A minibinder against a Caballeronia cupin 2 domain-containing protein

The surface covered by the binder was a largely hydrophobic patch of strands and an adjoining loop, with a few polar and charged side chains among them. It belonged to a cupin 2 domain-containing protein from Caballeronia, and the binder was a helical minibinder of 93 residues. Every structure and every effect on binding described here was computed, and none was measured.

Target sequence: MNIRSMAAAALAVLSLATASQTAFAAETAAHETITPALAEAIPNVPGKTMTALVVEYAPGAKSPSHRHGQAFVVGYVLSGAIRSQVDGGETRVFHAGEHWTEKPGAHHTVSENASDTEPAKLLAIFIADTKDKNLVTFDKK

Starting binder sequence: MSKLYKKLYSMLSEKARPKLKEIVKDFMNDEMDDVMFYVDMMMLVVVYIEDKRMEAEEKGEEGGISEEEVKKLYETARKLYDETVAEKERLNQ

The predicted pose of the binder on its target:
């Protein structure tokens, strides 16, 4: 299961990479590639950081089911189409320019490229405690 | 329109400019708070940067936007945020 390992490693390392911005952003075929874009403290909200990640899904790529803890999340499709389901809601396909949100404590059960032939890019925006080192927690097993 | 607003506006594409105008208007009209104003402003900049990178990829070109331009976009947006919040506070006295 390459997608879960890649996603988990890249997102965990992004917590470390907000400190260093290193090497975990260079994966290609059949995987997610995660590149940090921004991490900044939010003015007037002590202890909260806005983190933006660019997630590229190769054709057919899927993220394992996961949670973002107490982060509020915006998923914005930059290109292609992403299939997404949050908290047992309806599974939907989102196209470029469309978005969804994930409330604190939400379970992101489906996140995947909706195409088997074209890549997709997602901008993942996290609004979370600055001290939160784990923005992604995968379901066990 | 302030000098910082015009600067950021000129740096953005025709596609992104209406969004900047809408975000500033909504904040000044109390249709969003200052936290959402910050988030929307910075998201607009990130989306613009990624659009520029994708345009370059489609043409087989490298980079699409320099690190210097990226830093300048973020700096200008942060300064515009600070200026606009301060201006709204003055008008509400």
């Amino acid at each position: 299961m390459n997608i879960r390992s890649m996603a988990a490693a890249a997102l965990a390392v992004l917590s470390l990479a907000t400190a260093s911005q290193t090497a975990f952003a260079a994966e290609t075929a059949a995987h997610e590639t995660i590149t940090p874009a921004l991490a900044e403290a939010i003015p007037n909200v002590p202890g909260k950081t806005m983190t933006a990640l660019v997630v590229e899904y190769a054709p057919g790529a899927k993220s394992p089911s996961h949670r973002h803890g107490q982060a509020f999340v915006v998923g914005y499709v930059l290109s292609g189409a992403i299939r997404s389901q949050v908290d047992g809601g309806e599974t939907r396909v989102f196209h470029a320019g469309e978005h969804w949100t994930e409330k604190p404590g939400a379970h992101h059960t489906v996140s995947e490229n909706a195409s088997d032939t074209e890549p997709a890019k997602l901008l993942a925006i996290f609004i979370a405690d600055t001290k939160d080192k784990n923005l992604v927690t995968f379901d066990k097993k | 329109m302030s000098k910082l607003y015009k600067k950021l506006y000129s740096m953005l594409s025709e596609k992104a400019r209406p969004k900047l105008k809408e975000i500033v208007k909504d904040f000044m009209n109390d249709e969003m708070d200052d936290v959402m104003f910050y988030v929307d402003m910075m998201m607009l900049v990130v989306v613009y940067i990624e659009d520029k990178r994708m345009e370059a990829e489609e043409k087989g070109e490298e980079g699409g936007i320099s690190e210097e331009e990226v830093k300048k976009l973020y700096e200008t947006a942060r300064k515009l945020y600070d200026e606009t919040v301060a201006e709204k506070e003055r008008l509400n006295q």

The binder's third helix lay along the patch, running from the target's loop at I42 to V45, across its L38, M50, Y76 and L123, and on to its L78 and K121. The fourth helix met the target's A37, L38, E40 and the same loop. Each mutant carried one mutation in the binder and was compared with the baseline, the best design up to that point, which at first was the starting sequence.

Given V39→D, the first mutant was expected to fall short of the baseline in binding the target. The valine, in the third helix, had rested against the target's M50 and I127. With aspartate the binder took a different pose, in which the new residue touched the target's F138 and E32, the latter a like charge. A carboxylate is costly to bury among nonpolar side chains, which probably made the original pose less attractive.

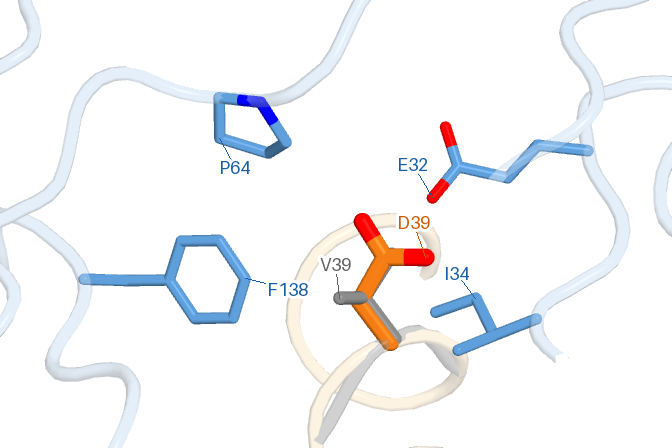
V39→D near target E32 and F138, with the old binder laid onto the new pose; in the close-ups the old side chain is gray, the new one orange and target residues blue. The close-ups each come from a single predicted structure, whose polar contacts are dashed; only those that persist from model to model count as bonds in the text.

Mutant M42→N was predicted to be strongly affinity-lowering. One turn further along the helix, the methionine had lain against the target's L38 and M50, and with asparagine the complex could not be modelled reliably. A short polar amide seemed a poor substitute for a long, flexible side chain on such a greasy surface.

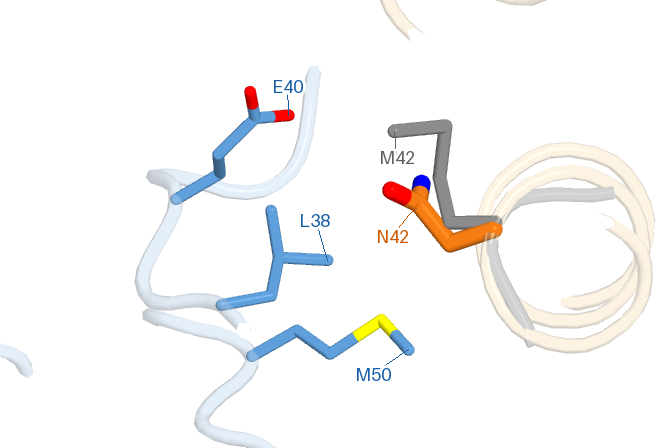
M42→N laid onto the earlier pose, with target L38, E40 and M50.

Taken alone, V46→F was predicted to leave the binder holding the target far less tightly than the baseline. The valine sat midway along the third helix against the target's L38 and L123. No dependable placement emerged for the mutant. Phenylalanine is hydrophobic too, so the likely difficulty was the size and rigidity of its ring.

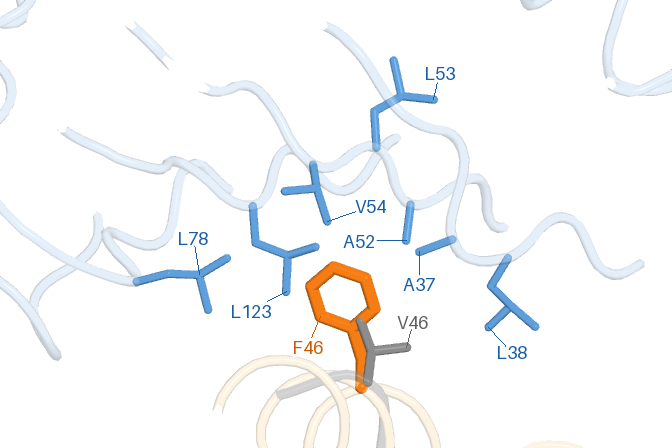
V46→F laid onto the earlier pose, with target L38, A52, V54 and L123.

Against the target, the V47→R mutant performed far worse than the baseline in the calculation. The valine had touched the target's Y76 and L78, whereas the arginine mutant had no convincing bound arrangement. Its length, its charge or both may have been too much for a close, nonpolar contact.

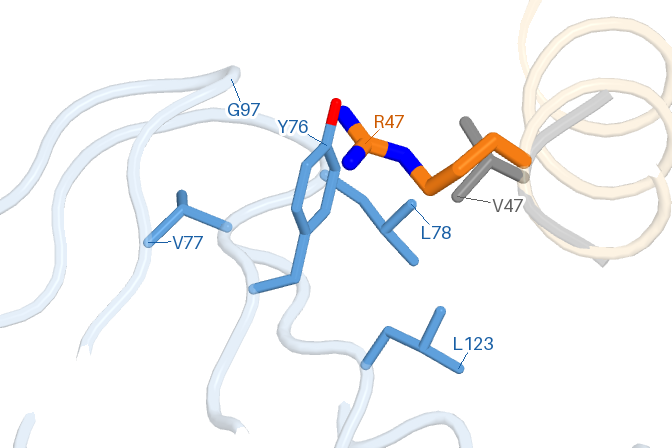
V47→R laid onto the earlier pose, with target Y76, L78 and L123.

The predicted effect of V46→I on binding was favorable. Isoleucine met the same target residues as valine, L38 and L123, so the gain did not come from a new partner. Its extra methylene probably filled the space a little more completely while stopping well short of phenylalanine's bulk. This mutant became the baseline.

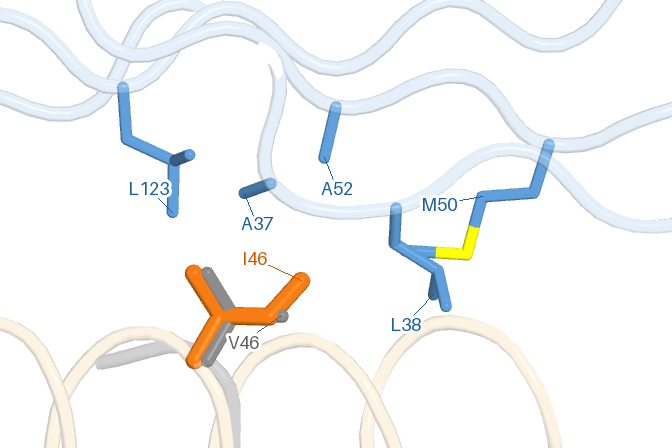
V46→I with target L38, M50, A52 and L123.

With Y74→E, the binder was expected to fall behind the new baseline. From the fourth helix, the tyrosine had made a hydrogen bond to the backbone of the target's A37 and leaned on the target's L38. Glutamate only grazed A37. The mutation removed both a hydrogen-bond donor and an aromatic surface, and either loss could have mattered.

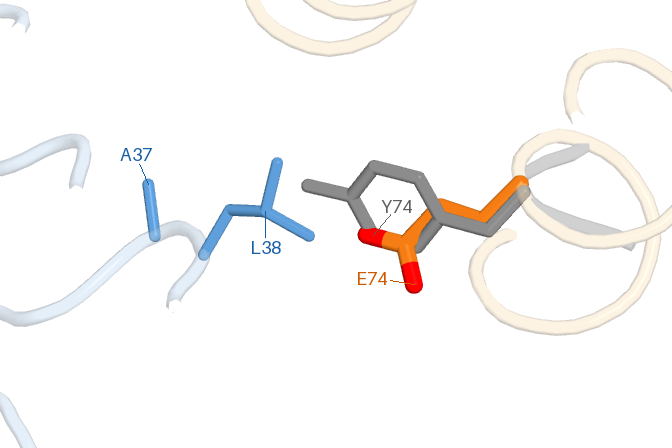
Y74→E with target A37 and L38.

Mutant D34→E was computed to be affinity-preserving. The aspartate, early in the third helix, had been hydrogen-bonded to the target's N44 in the starting design but hardly reached it in the current baseline. The longer glutamate made that bond, while the binder's Y81 lost its own bond to N44. One polar contact appeared to have been traded for another, and the baseline was kept.

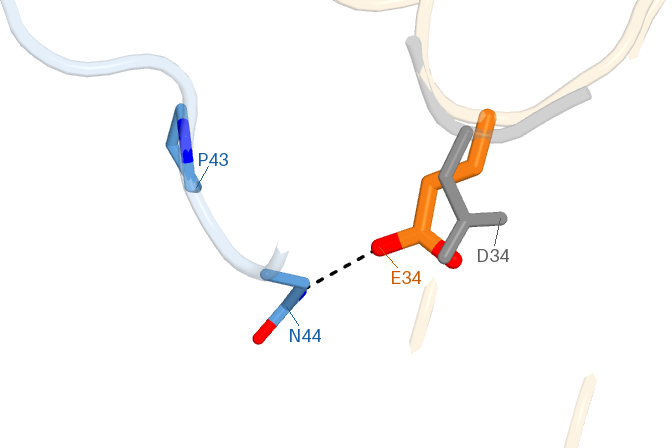
D34→E with target P43 and N44.

On its own, D34→I was predicted to make the binder grip the target more tightly than the baseline. In place of the aspartate's marginal contact with the target's N44, isoleucine settled against the target's V45. The binder's Y81 also moved its hydrogen bond from N44 to the backbone of the target's P43. A nonpolar contact with this loop seemed to be worth more than either acidic side chain, though the shift at Y81 may have contributed. The baseline now carried both V46→I and D34→I.

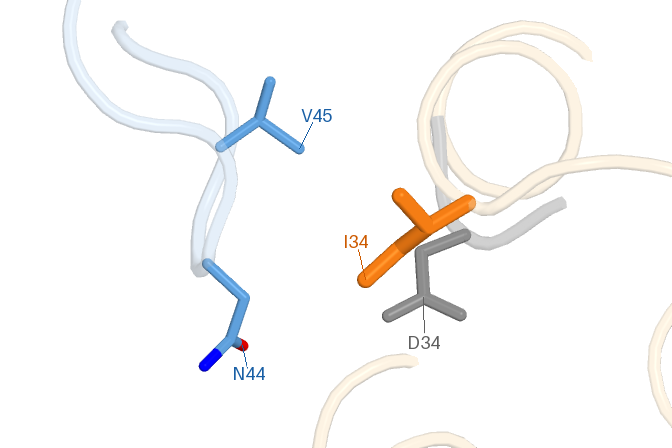
D34→I with target N44 and V45.

In modelled binding, the Y38→M mutant performed far worse than the baseline. This third-helix tyrosine had been hydrogen-bonded to the target's E40 and nestled against that residue and the target's I42, P43 and M50. With methionine, the binder's position on the target became uncertain. A flexible chain presumably could not stand in for a broad, flat ring and its hydroxyl.

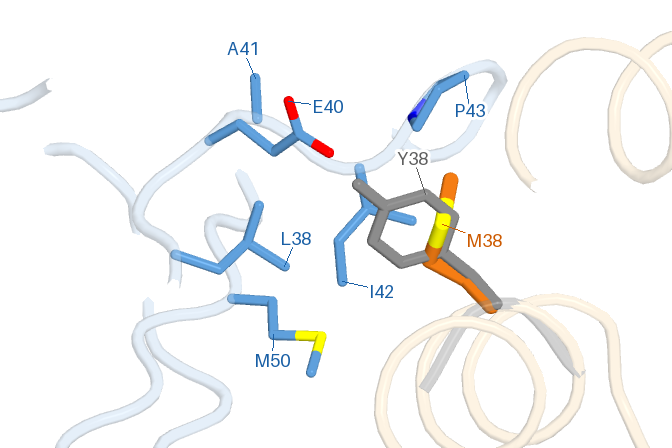
Y38→M laid onto the earlier pose, with target E40, I42, P43 and M50.

For M43→F, the computed effect on binding was strongly unfavorable. The methionine, in the third helix, had touched the target's Y76 and I125, and phenylalanine kept both and added the target's L123. The contacts did not explain the result. A rigid ring may have fitted awkwardly where methionine could bend, and touching more of the target was no guarantee of a better prediction.

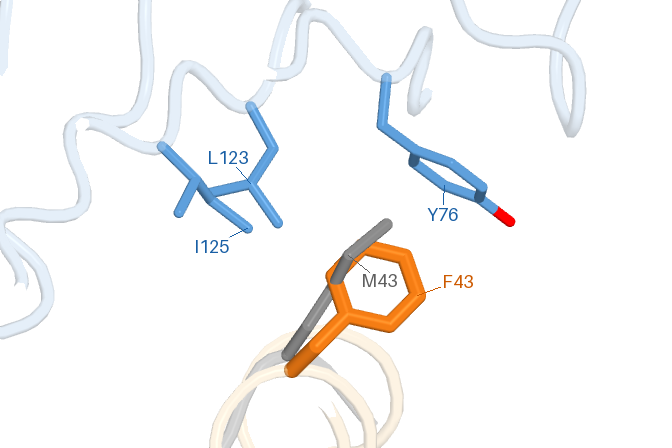
M43→F with target Y76, L123 and I125.

Given Y38→F, the mutant was expected to bind less well than the baseline. The ring still lay against the target's E40, I42, P43 and M50, but the hydrogen bond to E40 went with the hydroxyl. New contacts from the binder's V35 to the target's I127, and from the binder's R78 to the target's P43, did not make up the difference. Set beside the larger loss with methionine, this suggested that the ring did much of the work and the hydroxyl added to it.

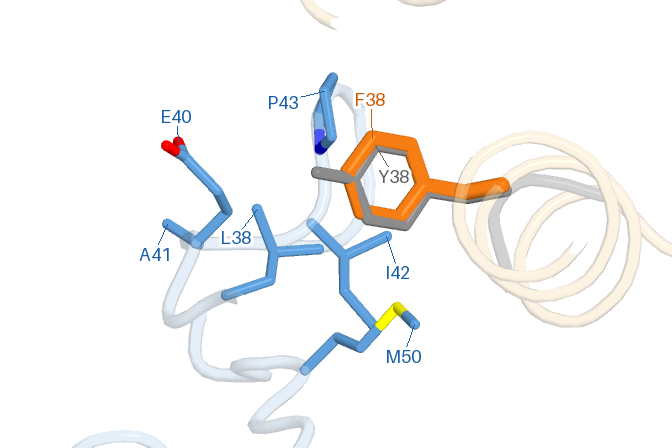
Y38→F with target E40, I42, P43 and M50.

Mutant R78→H came out of the calculation as affinity-preserving. The arginine, in the fourth helix, had formed a salt bridge with the target's E40, which histidine merely brushed. The binder's Y38 also lost its hydrogen bond and its packing with E40. These interactions apparently added little overall, perhaps because water competes well for such partners. The result also cast doubt on the E40 bond as the whole reason that tyrosine outdid phenylalanine at binder position 38. The baseline stayed as it was.

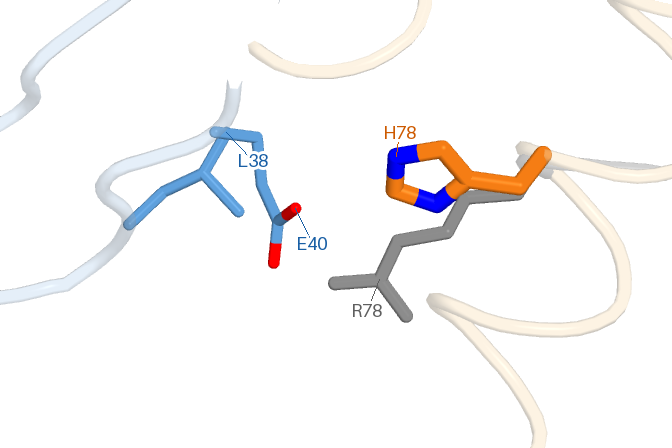
R78→H with target L38 and E40.

Taken alone, K19→L was expected to bind the target far less tightly than the baseline. The lysine, in the second helix, had made no lasting contact with the target. Leucine met I3 and M6 near the target's N-terminus, and the pose shifted. The binder's Y38 lost its packing with the target's E40, while the binder's M54 and E57 lost their packing and salt bridge, respectively, with the target's K121. The new hydrophobic spot may have offered a competing contact that drew the binder out of position.

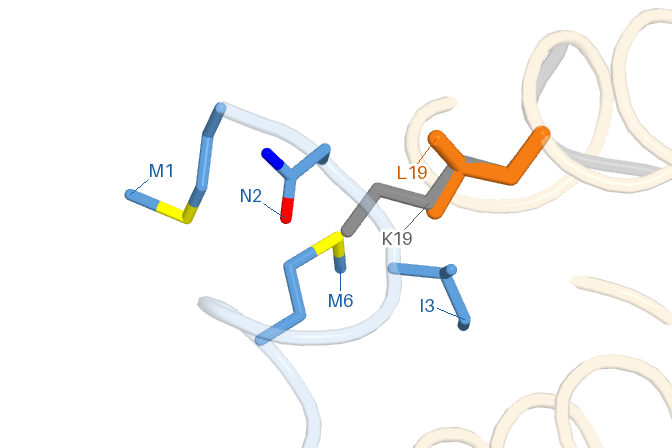
K19→L with target I3 and M6, the old binder laid onto the new pose.

Against the target, the R78→S mutant was predicted to perform on par with the baseline. Serine gave up the salt bridge to the target's E40 and made no steady contact of its own, and the binder's Y38 again lost its hold on E40. Together with the histidine result, this indicated that the salt bridge was dispensable in the models. Arginine remained in the baseline.

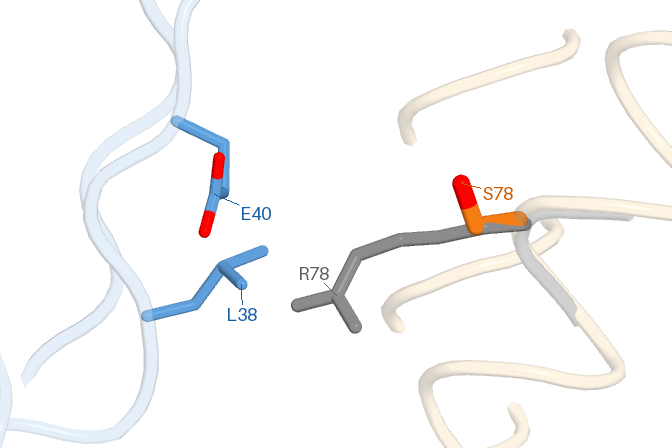
R78→S with target L38 and E40.

The effect predicted for Y38→R was strongly unfavorable. Arginine could in principle have paired with the target's E40, but no trustworthy complex was obtained. A possible charge pair was probably no replacement for the ring that had covered the target's I42, P43 and M50.

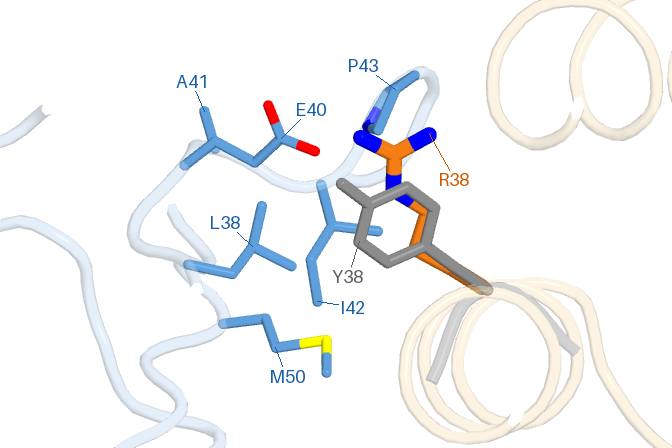
Y38→R laid onto the earlier pose, with target E40, I42, P43 and M50.

With Y38→L, the mutant was expected to fall far short of the baseline. It too lacked a well-defined binding mode, although leucine is chemically suited to the target's I42, P43 and M50. Of the residues tried at this position, only tyrosine and phenylalanine supported a reliable complex, which pointed to a need for aromatic shape beyond hydrophobicity alone.

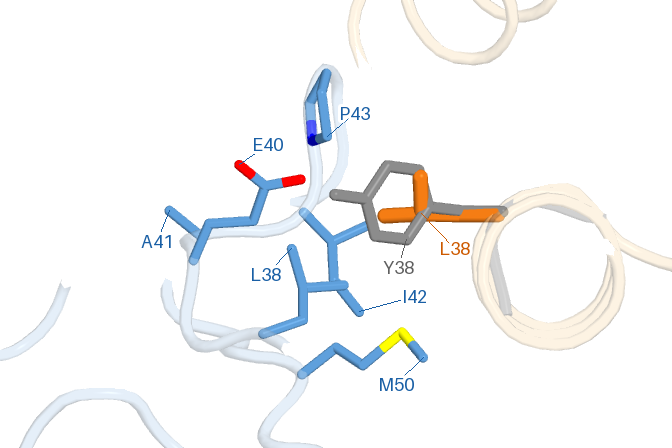
Y38→L laid onto the earlier pose, with target E40, I42, P43 and M50.

Mutant E50→A was computed to be sharply affinity-lowering. Despite its charge, this third-helix glutamate had served as a packing residue against the target's V54 and L78. With alanine, the binder could not be placed with any certainty. The glutamate's methylene groups probably covered nonpolar surface that a lone methyl could not reach.

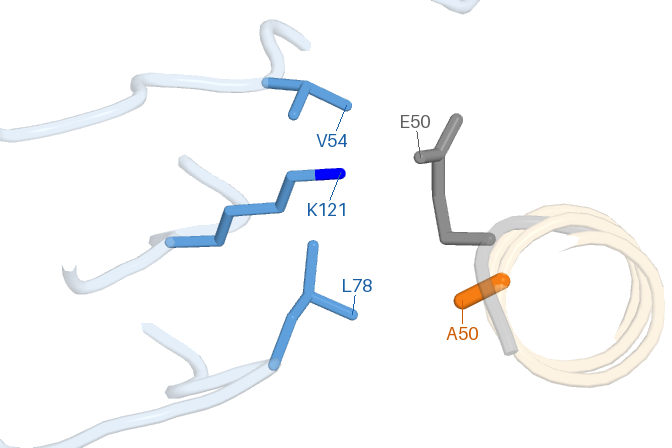
E50→A laid onto the earlier pose, with target V54, L78 and K121.

By itself, I46→V, which restored the starting residue while keeping the binder's I34, was predicted to bind less tightly than the baseline. Valine held on to the target's L123 but lost the target's L38, and the binder's Y38 no longer lay against the target's E40. The binder's I34 and R78 gained packing with the target's N44 and E40, respectively, without offsetting this. Isoleucine was therefore preferred with either aspartate or isoleucine at binder position 34, consistent with a more complete fit.

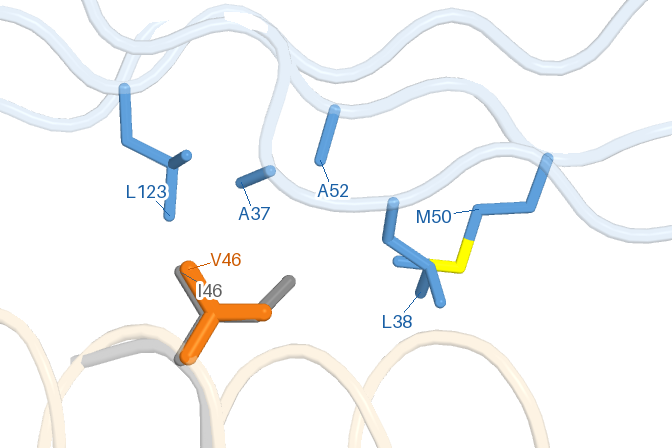
I46→V with target L38, M50, A52 and L123.

In the prediction, the E50→T mutant performed worse against the target than the baseline. Threonine retained the contact with the target's L78 but not with its V54, and the binder's Y38 lost its packing with the target's E40. The loss was smaller than with alanine. The order of glutamate, then threonine, then alanine suggested that reach mattered here, although a role for the charge was not excluded.

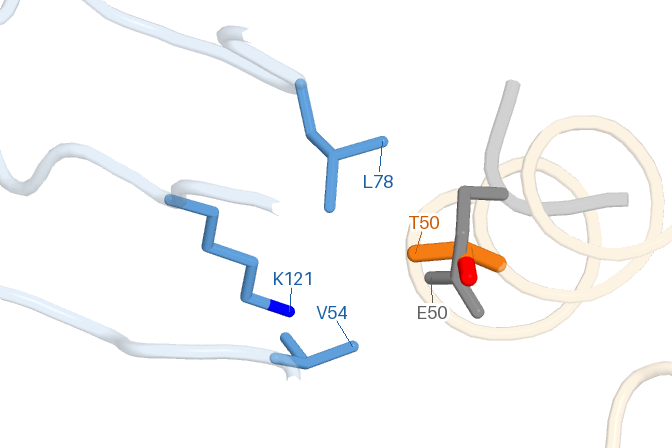
E50→T with target V54, L78 and K121.

The best design overall was the one carrying D34→I and V46→I. It was predicted to bind far better than the starting design, and its interface was modelled with confidence.

Final binder sequence: MSKLYKKLYSMLSEKARPKLKEIVKDFMNDEMDIVMFYVDMMMLVIVYIEDKRMEAEEKGEEGGISEEEVKKLYETARKLYDETVAEKERLNQ

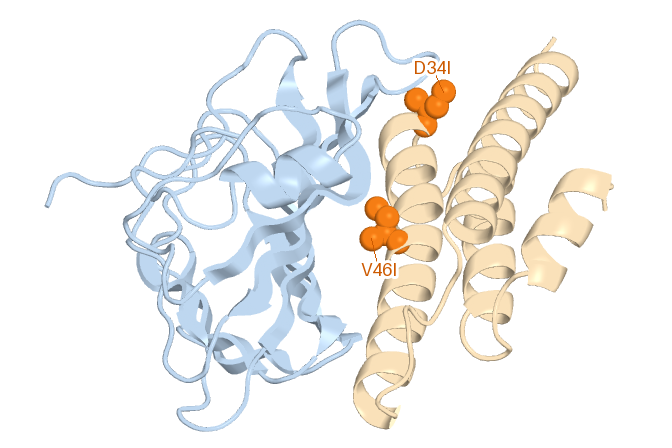
The whole final complex, with the target pale blue, the binder pale orange and the side chains that differ from the start shown as orange spheres.

The predictions favored a binder whose third helix presented a closely fitted, mostly nonpolar face to this target. At binder position 38 they called for an aromatic ring, preferably tyrosine, against the target's I42, P43 and M50. At position 46 they preferred isoleucine against the target's L38 and L123, with valine apparently too small and phenylalanine too large. At position 34, isoleucine against the target's V45 did better than an acid. The binder's V39, M42, M43 and V47 were best left as nonpolar, nonaromatic side chains over the target's L38, M50, Y76, I125 and I127, though only one alternative was tried at each.

Beyond that core, the models favored a side chain at binder position 50 long enough to reach the target's V54 and L78, as glutamate did, and tyrosine at position 74 for the target's A37 backbone and L38. Binder position 78 tolerated the loss of its salt bridge. The changes they disfavored were polar or charged residues in the nonpolar core, rings at positions 43 and 46, nonaromatic residues at 38, shorter side chains at 50, and a leucine at 19, away from the interface, where it could find another part of the target.